The target is a DNA-binding helix-turn-helix protein from Olsenella; the sequence shown may be only one domain of it. The binder is an antibody Fv, made of a VH and a VL chain. Every structure here is modelled and every outcome computed, so read each binding effect as a prediction, not a measurement.

Target: MSLQLKRIRKERGLTQRVMAEKLNVDWRTYGAWERGAHSISLAQAYECAEVLGCSIDEIAGHNTKKIYEDPYQAELNRCWNAMGERRKAALLVTARDAVMAERGDAQRNSLGEGVA
Starting design, the first incumbent: VH: QVQLQQPGAELVKPGASVKLSCKASGYTFPYYFMHWVKQRPGRGLEWIGRILFASGNTKYNEKFKSKATLTVDKPSSTAYMQLSSLTSEDSAVYYCARQILIGYRELDYWGQGTTVTVSS VL: QAVVTQESALTTSPGETVTLTCRSSTGAVKPYHRANWVQEKPDHLFTGLIGGTSNRSPGVPARFSGSLIGNKAALTITGAQTEDEAIYFCALRDGGLMVFGGGTKLTVL

Predicted structure:
Amino acid sequence: MSLQLKRIRKERGLTQRVMAEKLNVDWRTYGAWERGAHSISLAQAYECAEVLGCSIDEIAGHNTKKIYEDPYQAELNRCWNAMGERRKAALLVTARDAVMAERGDAQRNSLGEGVA
Amino acid sequence: QVQLQQPGAELVKPGASVKLSCKASGYTFPYYFMHWVKQRPGRGLEWIGRILFASGNTKYNEKFKSKATLTVDKPSSTAYMQLSSLTSEDSAVYYCARQILIGYRELDYWGQGTTVTVSS
Amino acid sequence: QAVVTQESALTTSPGETVTLTCRSSTGAVKPYHRANWVQEKPDHLFTGLIGGTSNRSPGVPARFSGSLIGNKAALTITGAQTEDEAIYFCALRDGGLMVFGGGTKLTVL
Repeated sequence: MSLQLKRIRKERGLTQRVMAEKLNVDWRTYGAWERGAHSISLAQAYECAEVLGCSIDEIAGHNTKKIYEDPYQAELNRCWNAMGERRKAALLVTARDAVMAERGDAQRNSLGEGVA
Repeated sequence: QVQLQQPGAELVKPGASVKLSCKASGYTFPYYFMHWVKQRPGRGLEWIGRILFASGNTKYNEKFKSKATLTVDKPSSTAYMQLSSLTSEDSAVYYCARQILIGYRELDYWGQGTTVTVSS
Repeated sequence: QAVVTQESALTTSPGETVTLTCRSSTGAVKPYHRANWVQEKPDHLFTGLIGGTSNRSPGVPARFSGSLIGNKAALTITGAQTEDEAIYFCALRDGGLMVFGGGTKLTVL
């Protein structure tokens, strides 16, 4: 089983040393958890989730939240979470317009040349 | 249904210790946190610490690290907080409150509180 | 140590929408702070309303909602009722530690 500890920790901007300190465990032990060299208990998973501010499901890799590795998507999400409702609404209009433009480009490419 | 049962009052002398209990019923799954919270008139709520029932692992507010010790007894489904070296500053109502991480059910059930009075 | 700040008191009327806020001294409130809203009614009756910023506890009326607005956590009561007169505490978490705000006394006239 591959745990999502490293990814989530990095998203939070935490080092392994800080994680280990907050968990009150040896940093080498925590590192082994991230590498999959040692199993963690359900109790230890709950402690990790509490430190990271996430759910057990997210640590196990079973959640409905999409995990973005695309740097553009990550930045877009960060900006979105920082906006007020008025600016979010305006951004959605722009995003919908861009989707429609992409459909127009796809149709034009199909008419002008073969599918790549 | 979940219930958290606390004794109503404890009268104690300065310098003594007291052990407060919080008995959980209606929920037998041991993977939840029990939090302990102090309330003094006009001072709002202060988080003391919490314990993961399944493991006994604790975290404390630094202010309370030398004052409070949290433990659990799994067979009786009871969490405990021991307060040591009591002073008048420890006179307060102390609550236990439950947290589970499923669906972010956090501090959903509270005990009725134990009033601790420290008197000379 | 973070200081969590709430309005000390707010007044509203039955049927009105009121929003209570919860601010952290260390910066913007994020989803990972898992803002938690708790109601205190007379005789030390505490009830959890909202956890994880926006997740209503079972049995909590739908008029209560939680969100992040600007840099703060917010509890919104849409169509306030006289029984909503209470003290409301928020709590924020970071790194496995928790801090309560000072509480907002809501009066419903």

Numbering runs sequentially along each chain. Residues tagged VH or VL are the binder's; all others are the target's.

The site is mostly helical. L42, A43 and Y46 offer a greasy, partly aromatic surface, with the acids E47 and E50 beside it. K22 and R12 add positive charge, and G53 sits in a loop. In the starting model, VH covers L42 through E50 and K22, while VL reaches R12, E50 and G53.

## Variant 1: VH L52R

Problem: VH L52, in CDR-H2, packs against A43 and E47. True or false: the VH L52R variant is predicted to bind the target less tightly than the incumbent does.

Solution: True; it is predicted to bind far less tightly, and the incumbent stays. The model finds no dependable placement for the variant, so no new contacts can be read. Arginine is larger and charged, which probably suits the apolar A43 poorly.

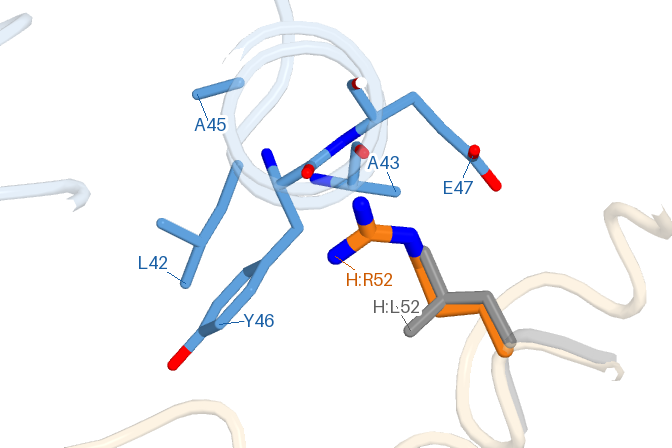
VH L52R laid onto the earlier design's pose, near L42, A43, A45, Y46 and E47, with the old side chain gray, the new one orange and the target's residues blue. Each close-up shows one of several predicted models, with close polar atoms joined by dashes; the description keeps to bonds found in a majority of the models.

## Variant 2: VH L52F with VL Y32N and S54D

Problem: VH L52 packs on A43 and E47. VL Y32, in CDR-L1, packs on R12 and G53. VL S54, in CDR-L2, has no lasting target contact. Tell me whether the variant with all three mutations is predicted to gain or lose affinity for the target.

Solution: It is predicted to lose affinity, by a large margin, so the incumbent stays. Again the docking is too uncertain to give contacts. Asparagine lacks tyrosine's aromatic ring, which may weaken the hold on R12, but the three mutations can't be separated.

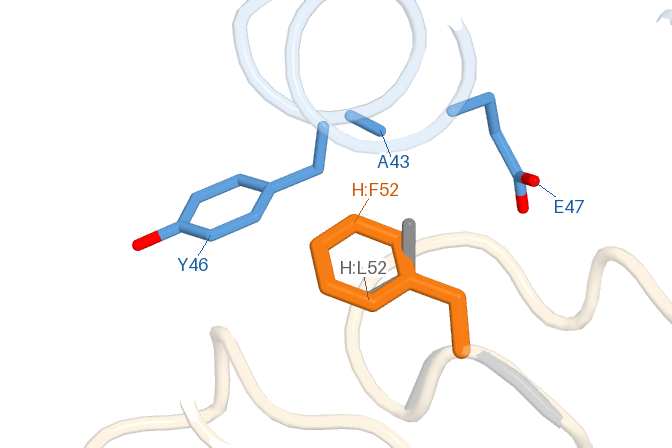
VH L52F laid onto the earlier design's pose, near A43, Y46 and E47.

## Variant 3: VH Y31F, F33R and R50Q

Problem: VH Y31 and F33 are in CDR-H1: Y31 packs on L42, A43 and Y46, and F33 on Y46 and E50. VH R50, in CDR-H2, forms a salt bridge with E47. In a hypothetical where the incumbent acquires all three mutations, which direction would predicted binding move?

Solution: Downward, most likely, and a long way; the incumbent stays. The model cannot settle on an interface. Glutamine carries no charge, so the salt bridge to E47 cannot survive, though the blame may be shared.

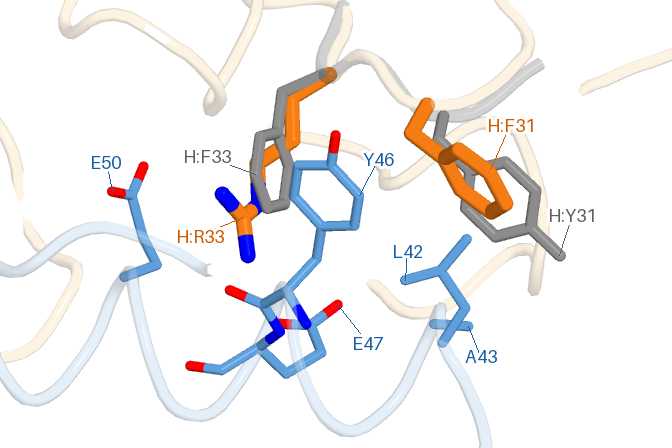
VH F33R and Y31F laid onto the earlier design's pose, near L42, A43, Y46, E47 and E50.

## Variant 4: VH F33Y and Y104F with VL Y32S

Problem: VH F33 packs on Y46 and E50, and VL Y32 on R12 and G53. VH Y104, in CDR-H3, only grazes G53, C54, S55 and E58. Would ordering this triple variant give me a better predicted binder than I have now?

Solution: No, a much worse binder is predicted, and the incumbent stays. No trustworthy pose emerges. Both VH mutations keep an aromatic ring while VL Y32S removes one, which may matter most, but nothing here isolates it.

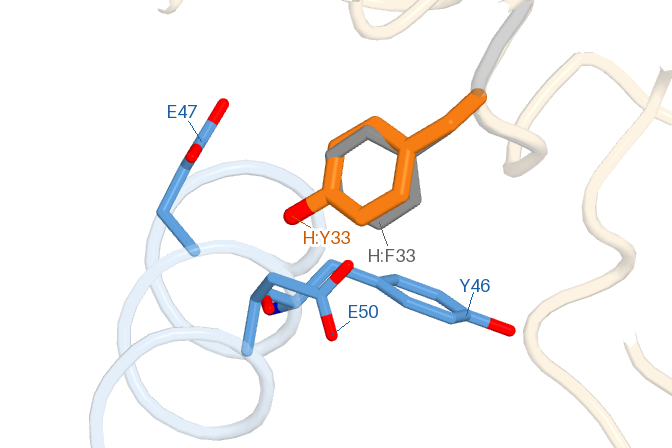
VH F33Y laid onto the earlier design's pose, near Y46, E47 and E50.

## Variant 5: VL G95L

Problem: VL G95, in CDR-L3, makes only slight contact with K22, E50 and V51. True or false: the VL G95L variant is predicted to bind less tightly than the incumbent does.

Solution: False; it is predicted to bind more tightly, and VL G95L is carried forward. The new leucine packs on L14 and K22. Glycine has no side chain to offer, so the gain likely comes from added greasy surface.

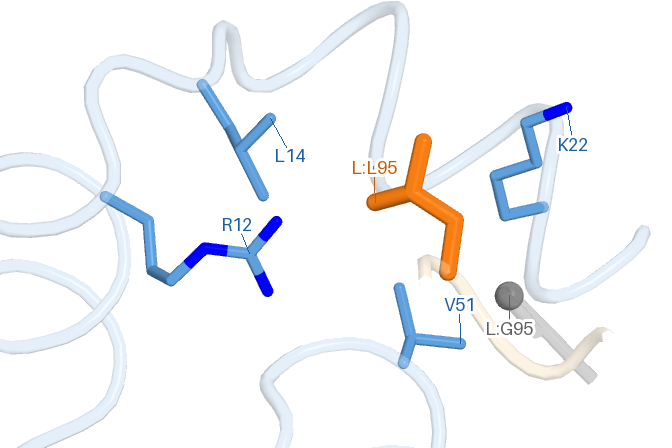
VL G95L near R12, L14, K22 and V51.

## Variant 6: VH Y31Q and Y104R with VL L95N

Problem: VH Y31 packs on L42, A43 and Y46. VH Y104 lightly touches C54, S55 and E58. VL L95, now part of the incumbent, packs on L14 and K22. Tell me whether this variant is predicted to gain or lose affinity.

Solution: It is predicted to lose affinity, heavily, and the incumbent stays. The interface can't be modelled with confidence. Glutamine and asparagine are polar replacements facing the apolar L42 and L14, a plausible but unseparated cause.

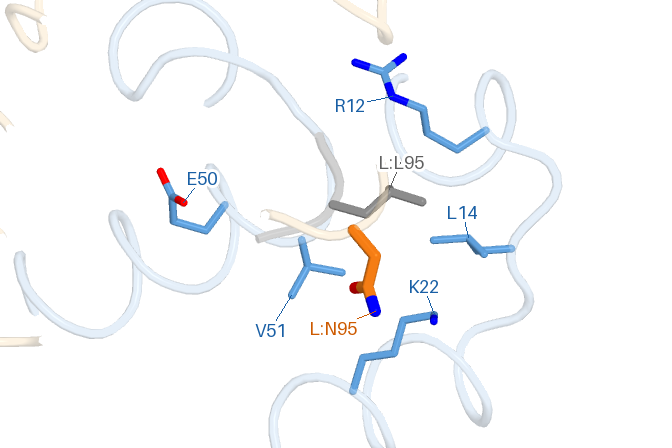
VL L95N near R12, L14, K22, E50 and V51.

## Variant 7: VH Q99Y and L101I with VL D94W

Problem: In CDR-H3, VH Q99 hydrogen-bonds to E50 and VH L101 packs on Y46. In CDR-L3, VL D94 forms a salt bridge with R12. If the incumbent acquires all three mutations, which direction would predicted binding move?

Solution: Upward, most likely, and all three are carried forward. VL W94 packs on R12 and L14, VH Y99 finds no stable contact, and VH I101 just brushes Y46. The pose shifts: the backbone of VL L95 hydrogen-bonds to the backbone of V51, while VL R34 loses its salt bridge with E50. Tryptophan's broad aromatic surface may offset the lost polar contacts, but the three mutations arrive together.

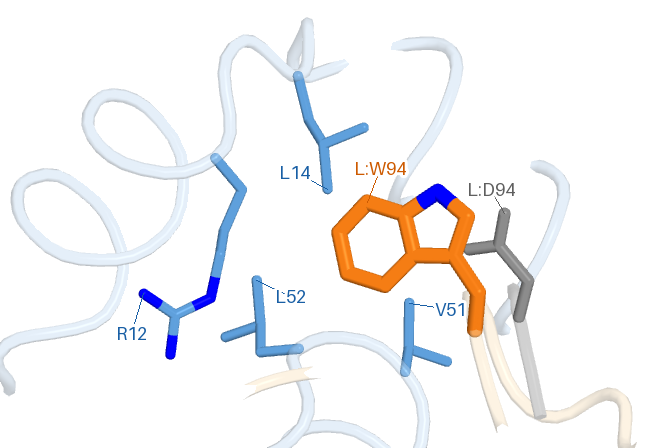
VL D94W near R12, L14, V51 and L52.

## Variant 8: VH Y99R and D108F

Problem: Both residues lie in CDR-H3, and neither VH Y99 nor VH D108 holds a steady contact with the target. Would ordering this double variant give me a better predicted binder than I have now?

Solution: Yes, a better binder is predicted, and both mutations are carried forward. VH R99 forms a salt bridge with E50; VH F108 still has no steady target contact. As the pose shifts, VH N57 packs on and hydrogen-bonds to E47, but VH F29 leaves Y46, the VL L95 bond to V51 goes, and VH E106 ends up near the like-charged E50. Pairing opposite charges at E50 is the likeliest help, though VH D108F can't be ruled out.

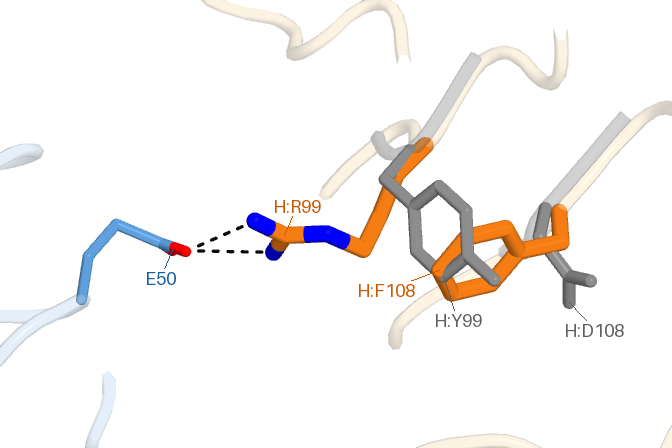
VH Y99R and D108F near E50.

## Variant 9: VH Y31W

Problem: VH Y31 packs on L42, A43 and Y46. True or false: the VH Y31W variant is predicted to bind less tightly than the incumbent does.

Solution: False; predicted binding is roughly equal, so the incumbent stays. VH W31 packs on the same three residues. Nearby, VH L52 trades A43 and E47 for Y46, and VH N57 loses its hydrogen bond to E47. Both side chains are large and aromatic, which probably explains the near tie.

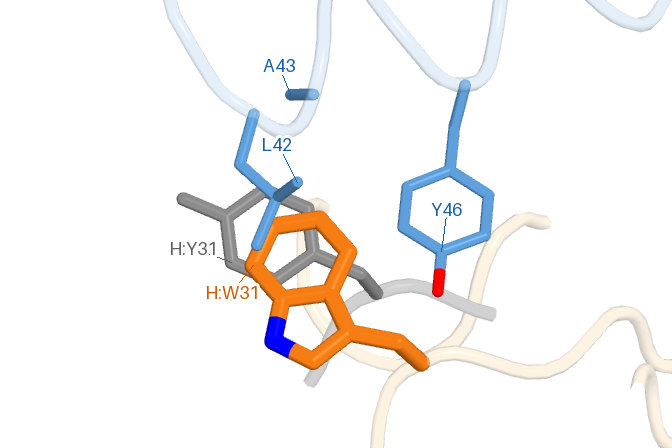
VH Y31W near L42, A43 and Y46.

## Variant 10: VH F33A

Problem: VH F33 packs on Y46 and E50. Tell me whether the VH F33A variant is predicted to gain or lose affinity.

Solution: It is predicted to lose affinity, by a large margin, and the incumbent stays. The model no longer commits to a binding arrangement. This mutation stands alone, so the loss traces to position 33: alanine is small and has no ring to set against Y46.

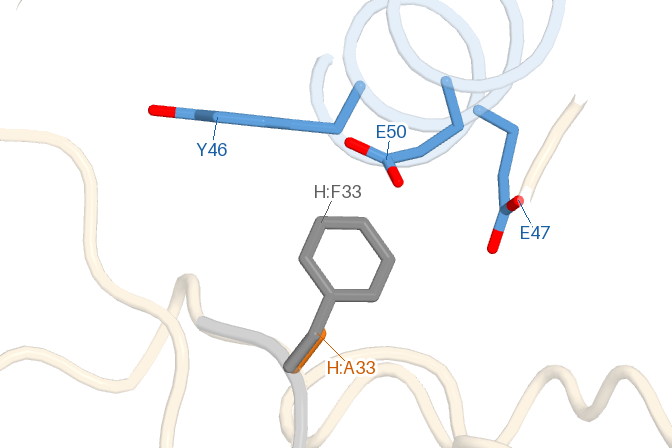
VH F33A laid onto the earlier design's pose, near Y46, E47 and E50.

## Variant 11: VH Y104R with VL Y32G and R34K

Problem: VH Y104 now has no steady target contact. In CDR-L1, VL Y32 packs on R12 and G53, and VL R34 on G53. If the incumbent acquires all three mutations, which direction would predicted binding move?

Solution: Downward, most likely, and steeply; the incumbent stays. No reliable contacts can be assigned. Glycine leaves VL position 32 without a side chain, a likely contributor, though the other two mutations may share in the loss.

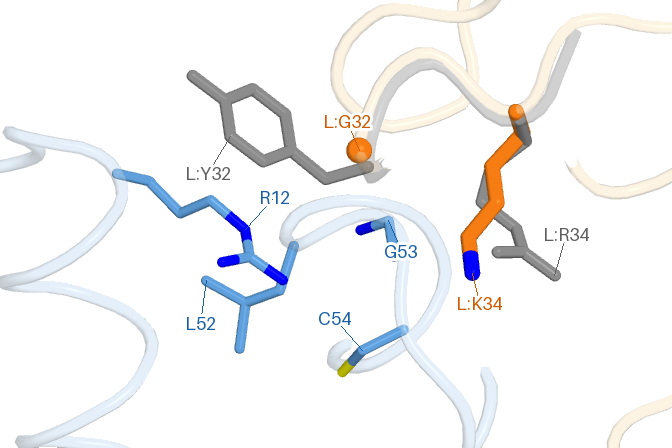
VL Y32G and R34K laid onto the earlier design's pose, near R12, L52, G53 and C54.

## Variant 12: VL Y32S

Problem: VL Y32 packs on R12 and G53. Would ordering VL Y32S by itself give me a better predicted binder than I have now?

Solution: No, a worse binder is predicted, and the incumbent stays. VL S32 still touches R12 and G53, but VL W94 lets go of both R12 and L14. Serine is smaller and has no ring, so it probably supports this edge of the interface less well.

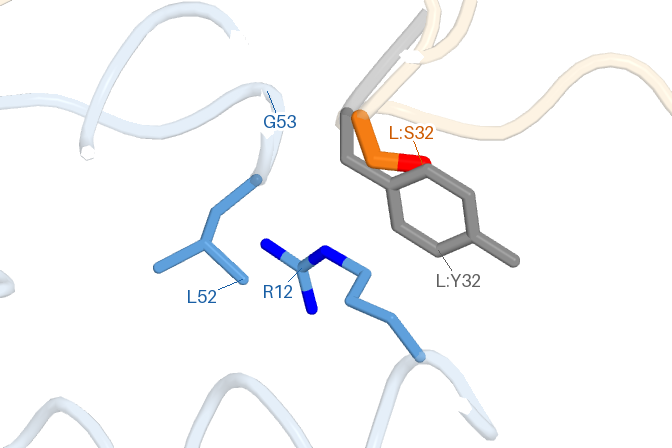
VL Y32S, with the old binder laid onto the new pose, near R12, L52 and G53.

## Variant 13: VH Y31V

Problem: VH Y31 packs on L42, A43 and Y46. True or false: the VH Y31V variant is predicted to bind less tightly than the incumbent does.

Solution: True; it is predicted to bind less tightly, and the incumbent stays. VH V31 keeps only Y46. VH F33 also loses Y46, and VH N57 loses its contacts with E47. Valine is apolar but smaller and not aromatic, so it likely covers less of the surface.

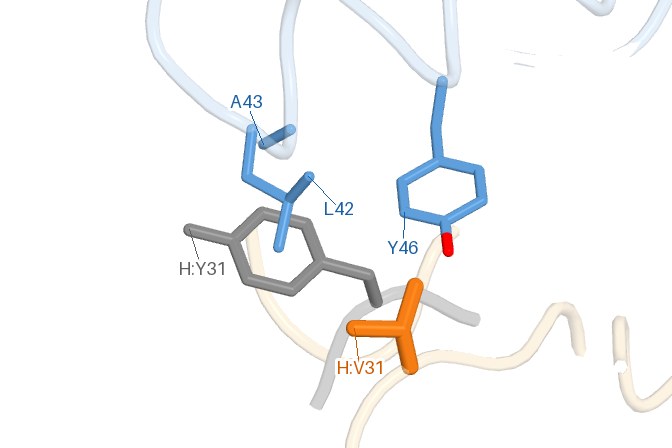
VH Y31V near L42, A43 and Y46.

## Variant 14: VH Y31V with VL R93Q and W94F

Problem: VH Y31 packs on L42, A43 and Y46. In CDR-L3, VL R93 forms a salt bridge with E50 and VL W94 packs on R12 and L14. Tell me whether this variant is predicted to gain or lose affinity.

Solution: It is predicted to lose affinity, heavily, and the incumbent stays. VH V31 packs on L42 and Y46, VL Q93 hydrogen-bonds to the backbone of E50, and VL F94 finds no lasting contact. In the shifted pose, VH R50 pairs with E50, but VH R99 no longer does, and the VL G96 backbone bond to E50 is gone. Neutral glutamine cannot replace arginine's salt bridge, one likely cost among several.

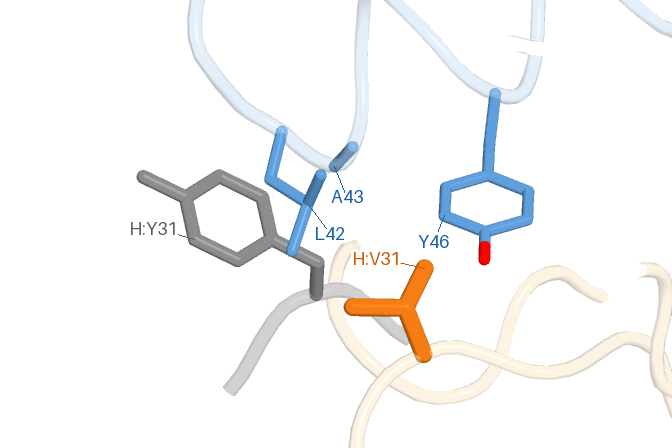
VH Y31V near L42, A43 and Y46.

## Variant 15: VH R50H and L52Y with VL W94I

Problem: VH R50 forms a salt bridge with E47, VH L52 packs on A43 and E47, and VL W94 packs on R12 and L14. If the incumbent acquires all three mutations, which direction would predicted binding move?

Solution: Downward, most likely, and far; the incumbent stays. The modelled complex is too unsure to read. Histidine is mostly uncharged at neutral pH, so it may be a weak partner for E47, but the mutations can't be told apart.

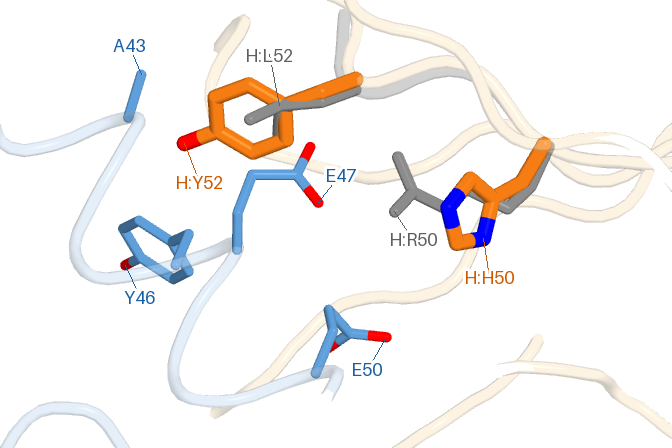
VH L52Y and R50H laid onto the earlier design's pose, near A43, Y46, E47 and E50.

## Variant 16: VH S55E and K59F

Problem: Both residues are in CDR-H2. VH S55 makes faint contact with A43, and VH K59 hydrogen-bonds to the backbone of K22. Would ordering this double variant give me a better predicted binder than I have now?

Solution: No, a much worse binder is predicted, and the incumbent stays. VH E55 packs on A43 and VH F59 on K22, yet the pose shifts and the hydrogen bonds from VH N57 to E47 and from the VL G96 backbone to E50 disappear. Phenylalanine's side chain cannot make lysine's hydrogen bond, which may be part of the loss.

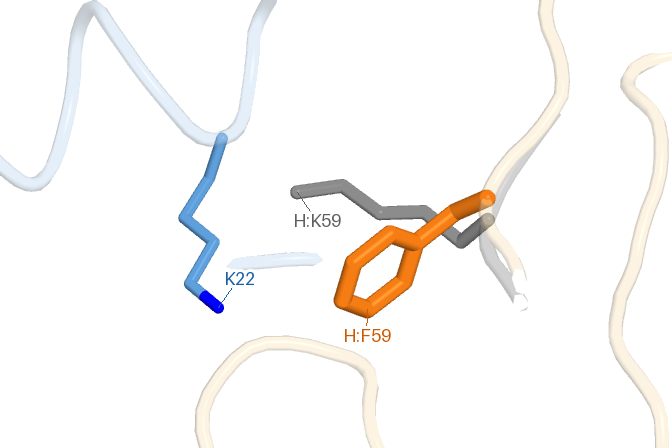
VH K59F, with the old binder laid onto the new pose, near K22.

## Variant 17: VH R50K and L52Y with VL L95M

Problem: VH R50 forms a salt bridge with E47, VH L52 packs on A43 and E47, and VL L95 packs on L14 and K22. True or false: this variant is predicted to bind less tightly than the incumbent does.

Solution: True; it is predicted to bind far less tightly, and the incumbent stays. No firm pose is found. Lysine keeps the positive charge and methionine stays apolar, so the contacts don't explain the size of the drop.

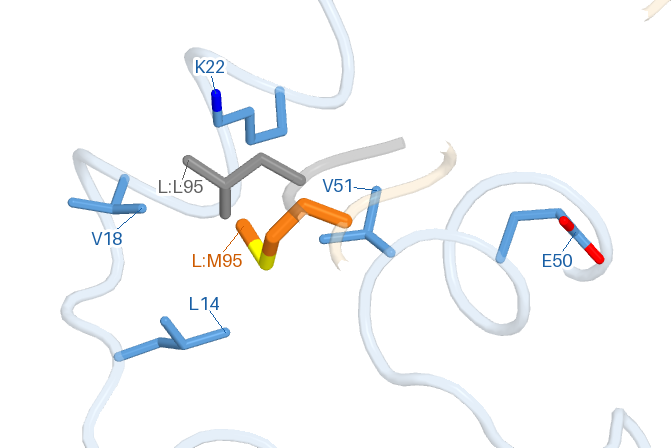
VL L95M near L14, V18, K22, E50 and V51.

## The overall best

The best design is the incumbent set by variant 8. It carries VH Q99R, L101I and D108F with VL D94W and G95L, and is predicted to bind far better than the starting design.

Final design: VH: QVQLQQPGAELVKPGASVKLSCKASGYTFPYYFMHWVKQRPGRGLEWIGRILFASGNTKYNEKFKSKATLTVDKPSSTAYMQLSSLTSEDSAVYYCARRIIIGYRELFYWGQGTTVTVSS VL: QAVVTQESALTTSPGETVTLTCRSSTGAVKPYHRANWVQEKPDHLFTGLIGGTSNRSPGVPARFSGSLIGNKAALTITGAQTEDEAIYFCALRWLGLMVFGGGTKLTVL

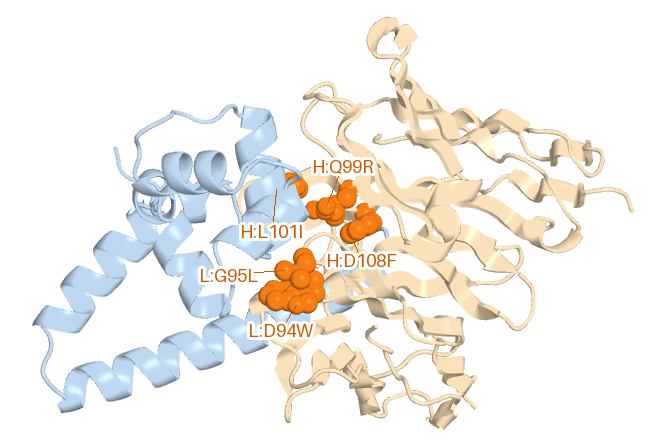
The whole final complex, target pale blue and binder pale orange, with the side chains that differ from the start as orange spheres.

## What this target wants from a binder

The predictions favor an aromatic and greasy VH surface over L42, A43 and Y46. VH 33 wants phenylalanine: alanine alone is very costly. VH 31 wants a large aromatic: tyrosine and tryptophan come out level, and valine is worse. VH 52 wants leucine: arginine alone fails badly, and phenylalanine and tyrosine fail only in company, so their own effect is less certain.

The acids E47 and E50 call for positive charge. Arginine at VH 50 pairs with E47, and every variant replacing it does much worse, though always alongside other mutations. Arginine at VH 99 pairs with E50, in a gain shared with VH D108F. VL R93 also pairs with E50, but is never tested alone.

Along R12, L14 and K22, leucine at VL 95 helps on its own, and tyrosine at VL 32 beats serine in a direct test. Tryptophan at VL 94 looks favorable, but it arrives with two other mutations. Lysine at VH 59 seems worth keeping for K22, with similar doubt.

What to avoid, then, is shrinking the aromatic side chains at VH 33, VH 31 and VL 32, putting charge at VH 52, and giving up the arginines that face E47 and E50 without testing each change alone.